# Fitting a helical minibinder to a TIGR02647 family protein

A surface rich in leucine and isoleucine offers a binder few hydrogen-bond partners, so recognition depends largely on matching its shape while accommodating the polar groups around it. That was the problem posed by this mostly helical site on a bacterial TIGR02647 family protein. All structures and binding outcomes described here were computed, not measured.

Target sequence: MAFNADLVAELEILLLFNLDNGQEGLKIHHDAASSAVAAAGRLHDKGLITLPDGGYLTRLGHEAAEHAQSLKTILTTGKAL

Starting 88-residue minibinder: MKKKWSKKLIKLVFKNLIGLFKIMEGGVDEDDSEKAIKKALKSKTADELIELFKKFLKKYIGDEDDAEFKGFVELAESVFKELDKKAA

In silico complex, binder last:
């Protein structure tokens, strides 16, 4: 799928976090796809995740992930949350 | 029931797109957000909604070739085109 990769890769990482269980962390291994490694770094630079390779969502990261999840839910169900 | 999207759905989609942009680009003027949503509620097609979102983005990213501008435009296109398919 040929999106503008930077934003989509960042959103895909945000969507990997479990918003129902904030105690589940995430780690992007350094030998994962280079786009995922770079996207995690950008999310950390923006203050959305706690570590350059994942960790936990920050407060702002949780808000961004909630927006991304709402859009995904709307697209998959055709309903508002 | 209308063939088109409900006003509630349009408002929610625009709020979430703008919300993502606010957080990922470091803030927006709330008056601009409210005006964009008001205009979105009057729109009749996916193309009109996409164009409205592009105009909103231009206030903050003046270069349409900017990677972040393109990324948010592609996101909006995906969302509204998919909703258009489901409304059919």
């Amino acid at each position: 799928m040929a999106f503008n990769a930077d934003l989509v890769a960042e959103l895909e990482i945000l969507l990997l976090f479990n918003l129902d269980n904030g105690q589940e962390g995430l780690k992007i291994h350094h030998d994962a796809a280079s786009s995922a490694v770079a996207a995690a770094g950008r999310l950390h630079d923006k203050g959305l995740i706690t570590l350059p390779d994942g960790g936990y969502l920050t407060r702002l990261g949780h808000e961004a992930a909630e927006h991304a999840q709402s859009l995904k839910t709307i697209l998959t169900t055709g309903k508002a949350l | 029931m209308k063939k088109k999207w409900s006003k509630k759905l349009i408002k929610l989609v625009f709020k979430n797109l703008i919300g993502l942009f606010k957080i990922m680009e470091g803030g927006v003027d709330e008056d601009d957000s409210e005006k964009a949503i008001k205009k979105a509620l009057k729109s009749k097609t996916a193309d009109e909604l996409i164009e409205l979102f592009k105009k909103f983005l231009k206030k903050y990213i003046g270069d349409e070739d900017d990677a972040e501008f393109k990324g948010f435009v592609e996101l909006a296109e995906s969302v509204f085109k998919e909703l258009d398919k489901k409304a059919a």

The binder met the target with helices 1 and 4. Its L20, I23, M24, F72 and L75 covered a patch that included target L7, L11, L48 and A64. Its L9, L12, V13, L17, V79 and L83 surrounded a ridge formed by target L71, I74 and L75. Each variant was compared with the reference, meaning the best design up to that point. Mutations always refer to the binder.

## The hydrophobic patch and the ridge

The first variant combined F72I and L83M, which seemed to hurt predicted binding. Binder F72 had rested against target L7, and binder L83 against target I74 and L75. Both replacements were hydrophobic, so shape may have been the problem, but the variant could not be placed reliably on the target and neither mutation could be singled out.

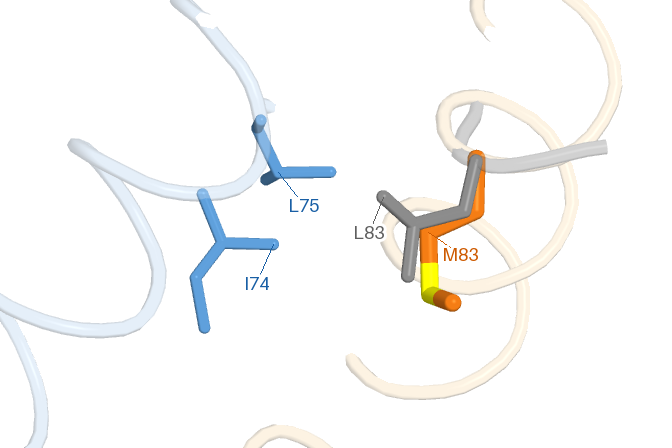
L83M beside target I74 and L75, with the old side chain in gray, the new one in orange and target residues in blue. Throughout, dashed lines are the polar contacts of just the one model drawn; the text follows the consensus of the predictions, so the two can differ.

L9A with K70R probably left the binder holding on just as tightly, according to the prediction. Alanine gave up the leucine's contact with target I74 and only grazed target A80 and L81. Binder K70 had scarcely reached target N4, and arginine found no lasting partner. Contacts elsewhere were both gained and lost, perhaps cancelling out, and the starting design remained the reference.

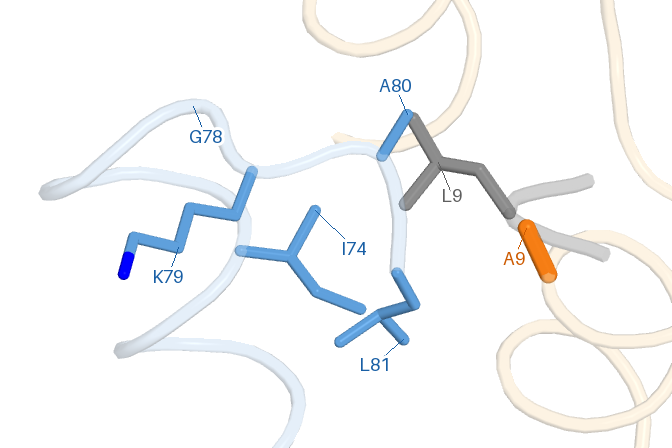
L9A with target I74 and the stretch from G78 to L81.

What M24L, L75Y and V79M did to predicted binding was reduce it sharply. Binder M24 had touched target L7, E10 and L48, binder L75 had met target L11, and binder V79 had met target L75. No dependable model of the new complex emerged. Reshaping these packing residues together, one with a bulky tyrosine, may have spoiled the fit.

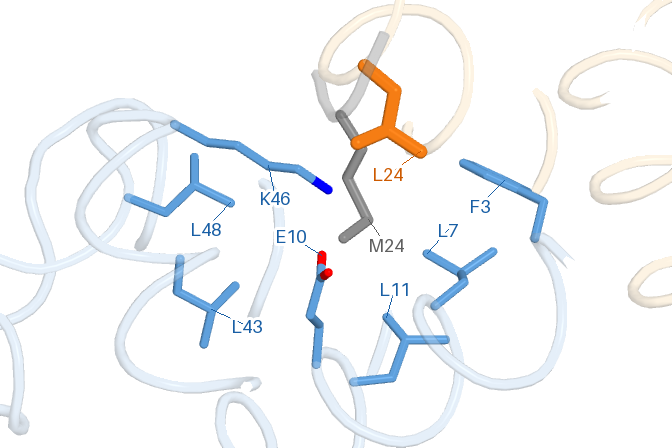
M24L among target L7, E10, L11, K46 and L48.

The combination of L12T, F72L and V79I appeared to weaken computed binding. Binder T12 still reached target I74 and A80, L72 still met target L7, and I79 added target L71, although the salt bridge from binder E68 to target K46 disappeared. Keeping a partner need not mean covering it equally well: the smaller residues at 12 and 72 may have buried less nonpolar surface.

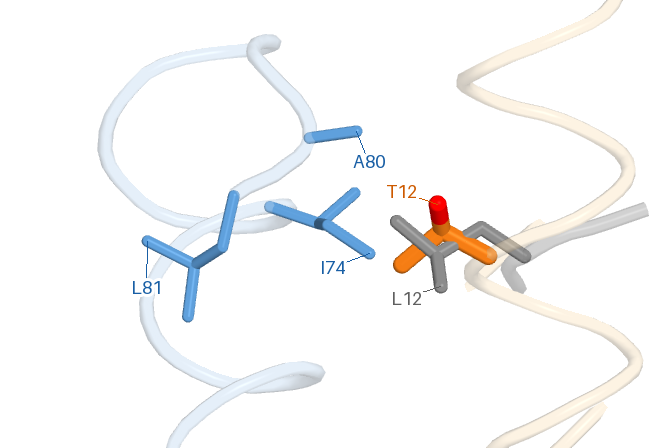
L12T near target I74, A80 and L81.

I23E, A67M and K86Y were predicted to leave the binder attached far less tightly. Binder I23 had lain against target L60, E63 and A64, K86 had hydrogen-bonded to the backbone of target L75, and A67 had lacked a stable partner. The new arrangement was uncertain, but a glutamate beside target E63 would plausibly suffer both charge repulsion and the cost of shedding water.

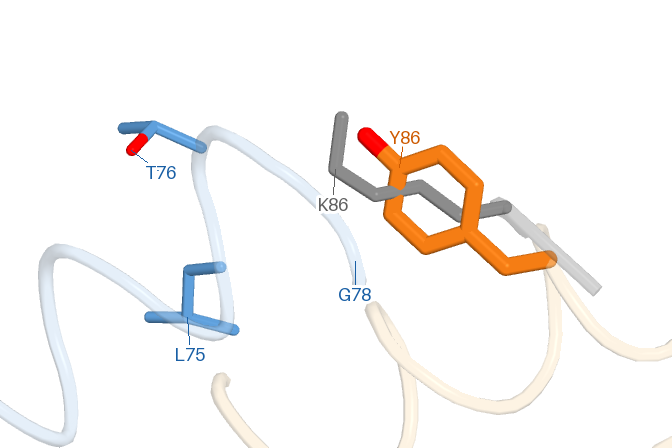
K86Y near target L75, T76 and G78, with the variant laid onto the reference pose.

The effect of L17E with E82L on predicted binding was a steep reduction. Binder L17 had covered target L71, while E82 had leaned on target L75. The variant had no trustworthy placement, so the cause could only be inferred. Pressing a carboxylate against a leucine is usually costly, and a new leucine elsewhere would not relieve that penalty.

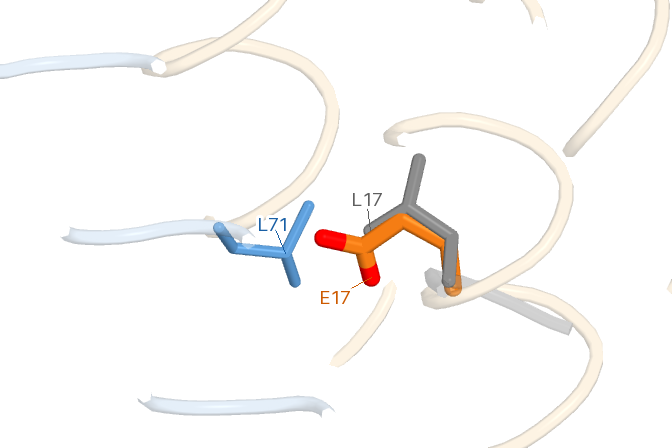
L17E beside target L71, with the variant superimposed on the reference pose.

## Around the target's N-terminal helix

G71A alone seemed not to matter for predicted binding. The added methyl group turned glancing contacts with target N4 and L7 into closer packing, while binder E68 lost its salt bridge to target K46. There was apparently room for alanine, but the reference stayed unchanged.

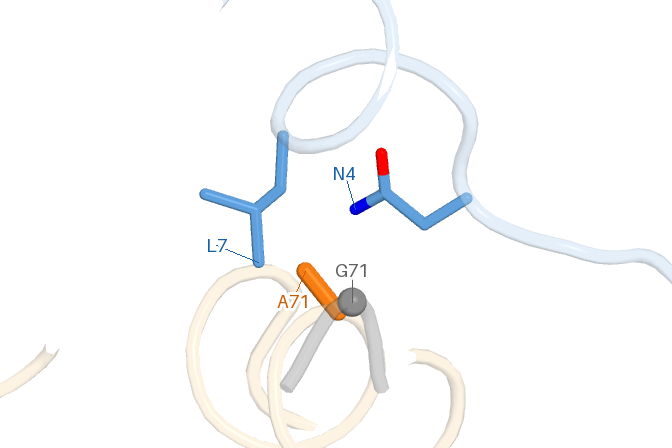
G71A beside target N4 and L7.

V13I, G71L and L83M probably loosened the modelled binding. Binder V13 and L83 had both touched target I74, and G71 had sat close to target N4 and L7. Leucine might have crowded a space that accepted alanine, but no reliable pose was available to show this. L83M had also appeared in the first variant and was another possible cause.

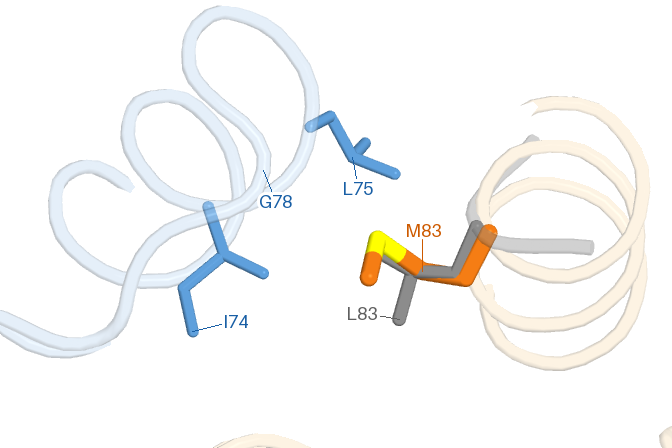
L83M near target I74, L75 and G78, with the variant overlaid on the reference pose.

What F72L with E82D did to computed binding was reduce it. The shorter side chains no longer held target L7 and L75, respectively, and the binder shifted. Its M24 gained contacts with target L14 and K46, but its L12, E68 and L75 lost theirs with target I74, K46 and L11. Side-chain reach at 72 or 82 may therefore have helped seat the whole binder.

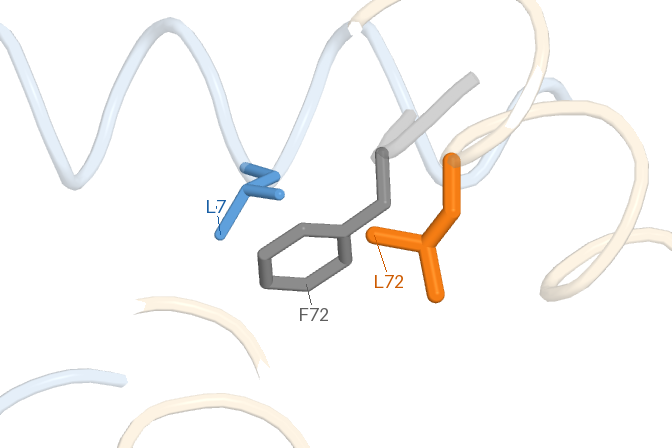
F72L beside target L7.

M24F together with K70I seemed to help predicted binding. Phenylalanine kept the methionine's contacts with target L7, E10 and L48 and added target K46, whose salt bridge to binder E68 was lost. Binder I70, like the lysine before it, merely brushed target N4. A broad ring lying among leucines and the carbon stems of charged residues was the likelier explanation, though it was not tested alone. Both mutations entered the reference.

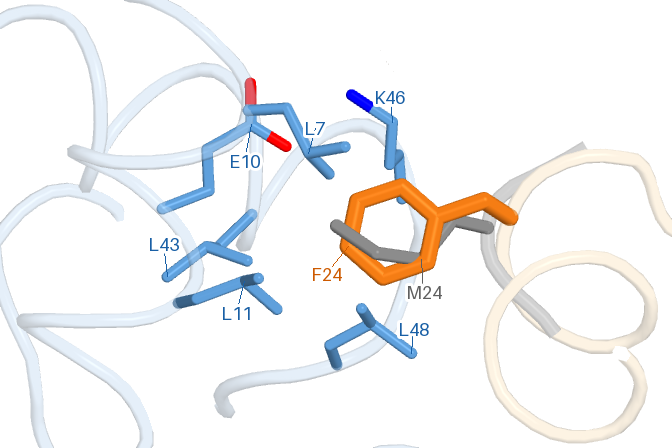
M24F among target L7, E10, L11, K46 and L48.

## The target's two ends and the interface rim

L83I with A87L probably left the binder holding the target more tightly, by the computed comparison. In the updated reference, binder L83 touched target I74 and G78, whereas isoleucine touched I74 and L75. Binder L87 reached target L81, which alanine had not engaged, and binder N16 gained a hydrogen bond to target S70. Extending the nonpolar contact to the target's tail plausibly outweighed losses elsewhere. Both mutations were carried forward.

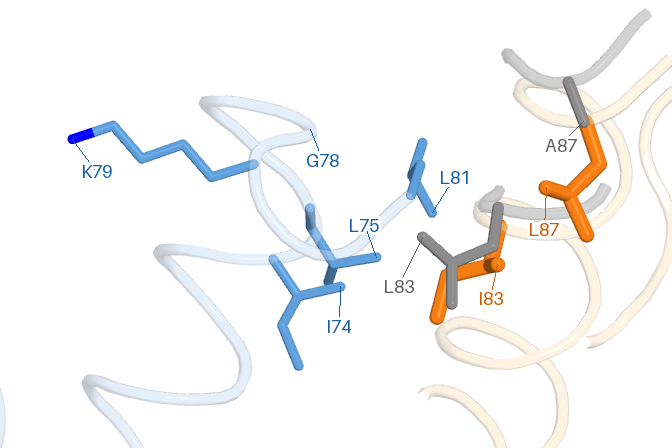
L83I and A87L with target I74, L75, G78 and L81.

What K8R, G71A and F72W did to predicted binding was improve it. Unlike the lysine, R8 hydrogen-bonded to the backbone of target A80. Binder A71 settled against target N4, and W72 kept the contact with target L7 using a larger ring. G71A had been neutral on its own, which pointed toward the other mutations, although its surroundings had since changed. All three joined the reference.

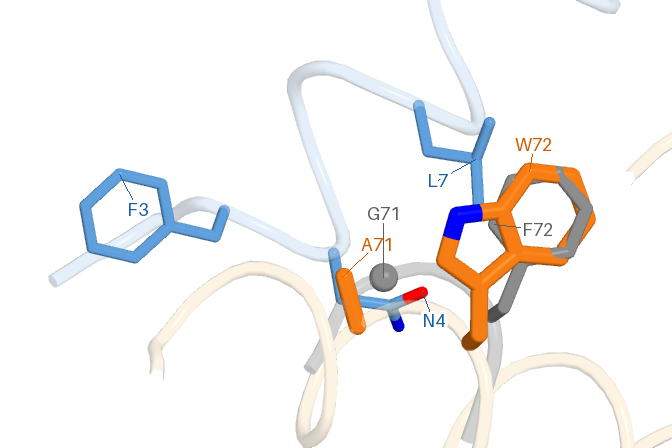
G71A and F72W near target F3, N4 and L7.

E51N with K86L appeared to make no difference to computed binding. Position 51, on binder helix 3, engaged the target in neither form. Leucine at 86 lost the hydrogen bond to the backbone of target L75 but still lay against target L75 and L81, suggesting that nonpolar contact was enough there. Neither mutation was kept.

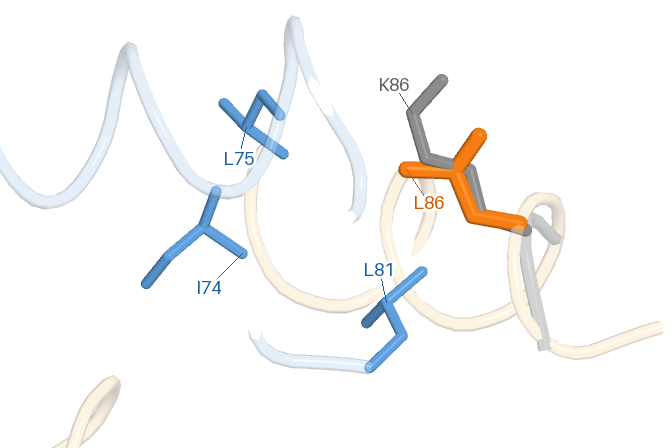
K86L beside target I74, L75 and L81.

R8Y, N16S and V79Q were expected to leave the binder less tightly bound. Tyrosine lost the hydrogen bond to target A80. Serine stayed against target H67 and L71 but lacked the asparagine's hydrogen bonds to target H67 and S70, and glutamine brought a polar amide up to target L71 and L75. Lost bonds, a polarity mismatch or both could have been responsible.

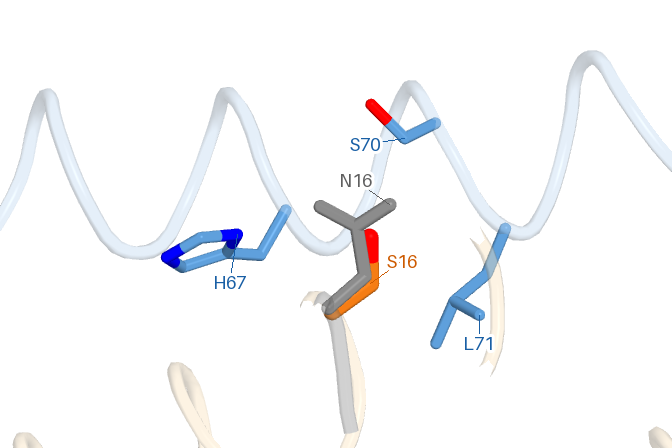
N16S with target H67, S70 and L71.

## On and around the binder's first helix

What E30K did to predicted binding was essentially nothing. Neither glutamate nor lysine at this position on the neighbouring helix 2 made a persistent target contact, which was presumably why even a charge reversal passed unnoticed. The reference kept E30.

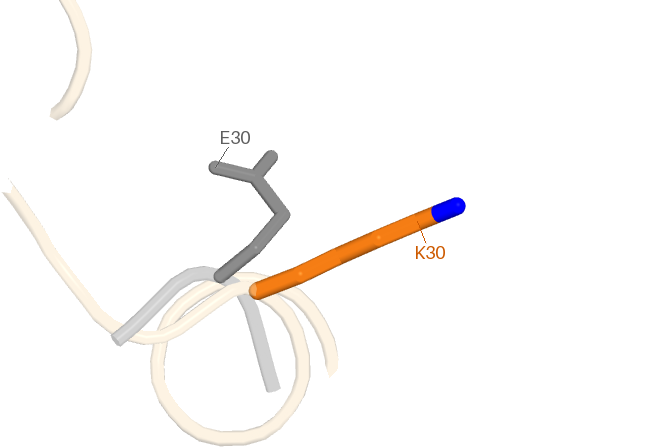
E30K, with no target residue close enough to be drawn.

I18A seemed to help computed binding and was carried forward. Neither side chain had a stable contact with the target, so local contacts did not explain the result. Elsewhere, binder I70 and E74 gained packing against target F3, and E74 hydrogen-bonded to its backbone. Removing bulk from helix 1 may have let the binder settle slightly differently.

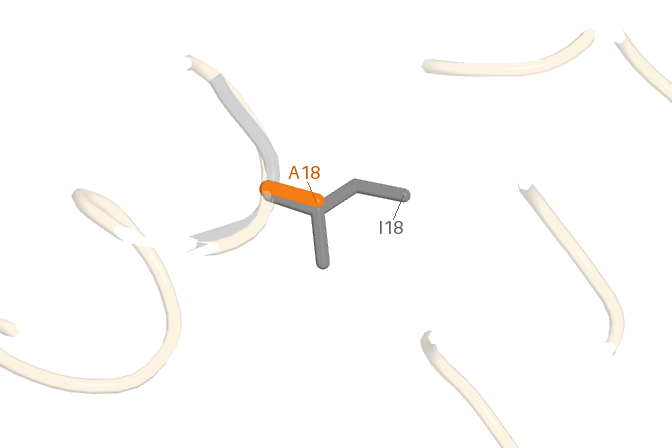
I18A, with no target residue near enough to appear.

L12Q, V13A and L17G probably left the binder far less tightly bound, going by the prediction. Q12 still met target I74, now with a polar side chain, and A13 stayed as marginal as the valine. G17 barely reached target L71, and the hydrogen bonds from binder R8 and E74 to the backbones of target A80 and F3 were lost. Glycine may have both uncovered the ridge and destabilized helix 1, though its share could not be isolated.

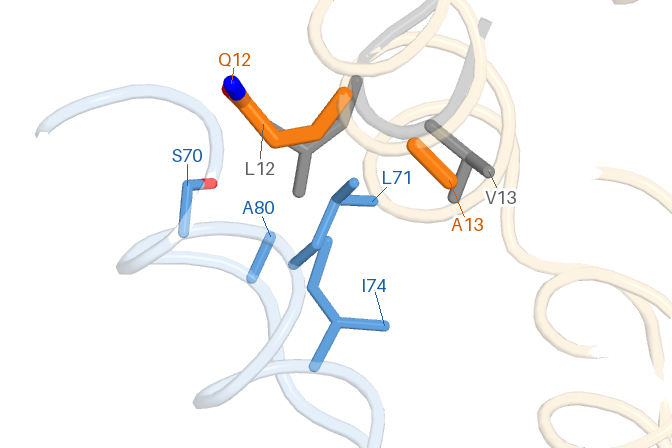
L12Q and V13A near target S70, L71, I74 and A80.

## The interface as a whole

The best design carried K8R, I18A, M24F, K70I, G71A, F72W, L83I and A87L. Its predicted binding was far better than that of the starting design, and its interface was modelled with confidence.

Final sequence: MKKKWSKRLIKLVFKNLAGLFKIFEGGVDEDDSEKAIKKALKSKTADELIELFKKFLKKYIGDEDDAEFIAWVELAESVFKEIDKKLA

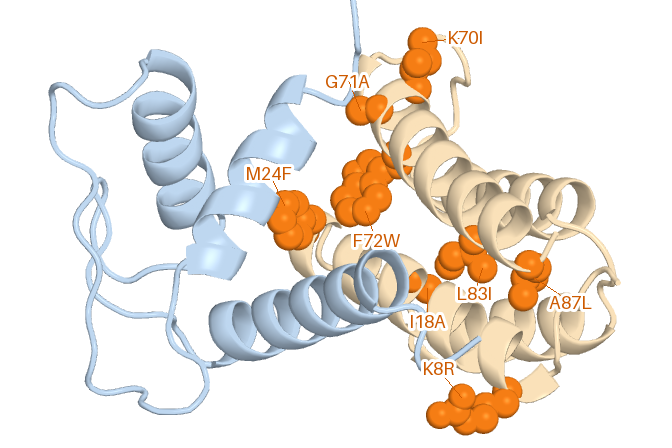
The final complex, with the target in pale blue, the binder in pale orange and side chains that differ from the start as orange spheres.

The predictions favored a continuous nonpolar face on binder helix 1, with L12 and L17 over target I74 and L71, L20 and I23 around target A64, and an aromatic F24 among target L7, L11, L14 and L48. On helix 4 they favored a large aromatic at 72 against target L7, leucine at 75 beside target L11, and aliphatic residues at 83 and 87 covering target I74, L75 and L81. Alanine was accepted at binder position 71 and preferred to isoleucine at 18, outside the contact surface.

Around that face, the favored design used polar side chains long enough to form hydrogen bonds: binder N16 to target H67 and S70, and binder R8 and E74 to the backbone near the target's two ends. The salt bridge from binder E68 and the hydrogen bond from binder K86 appeared dispensable. The features to avoid all came from combined mutations, so each remained an inference. The predictions disfavored variants with acidic residues at binder positions 17 or 23, glycine at 17, polar replacements at 12 or 79, serine at 16, or an aliphatic side chain in place of the ring at 72.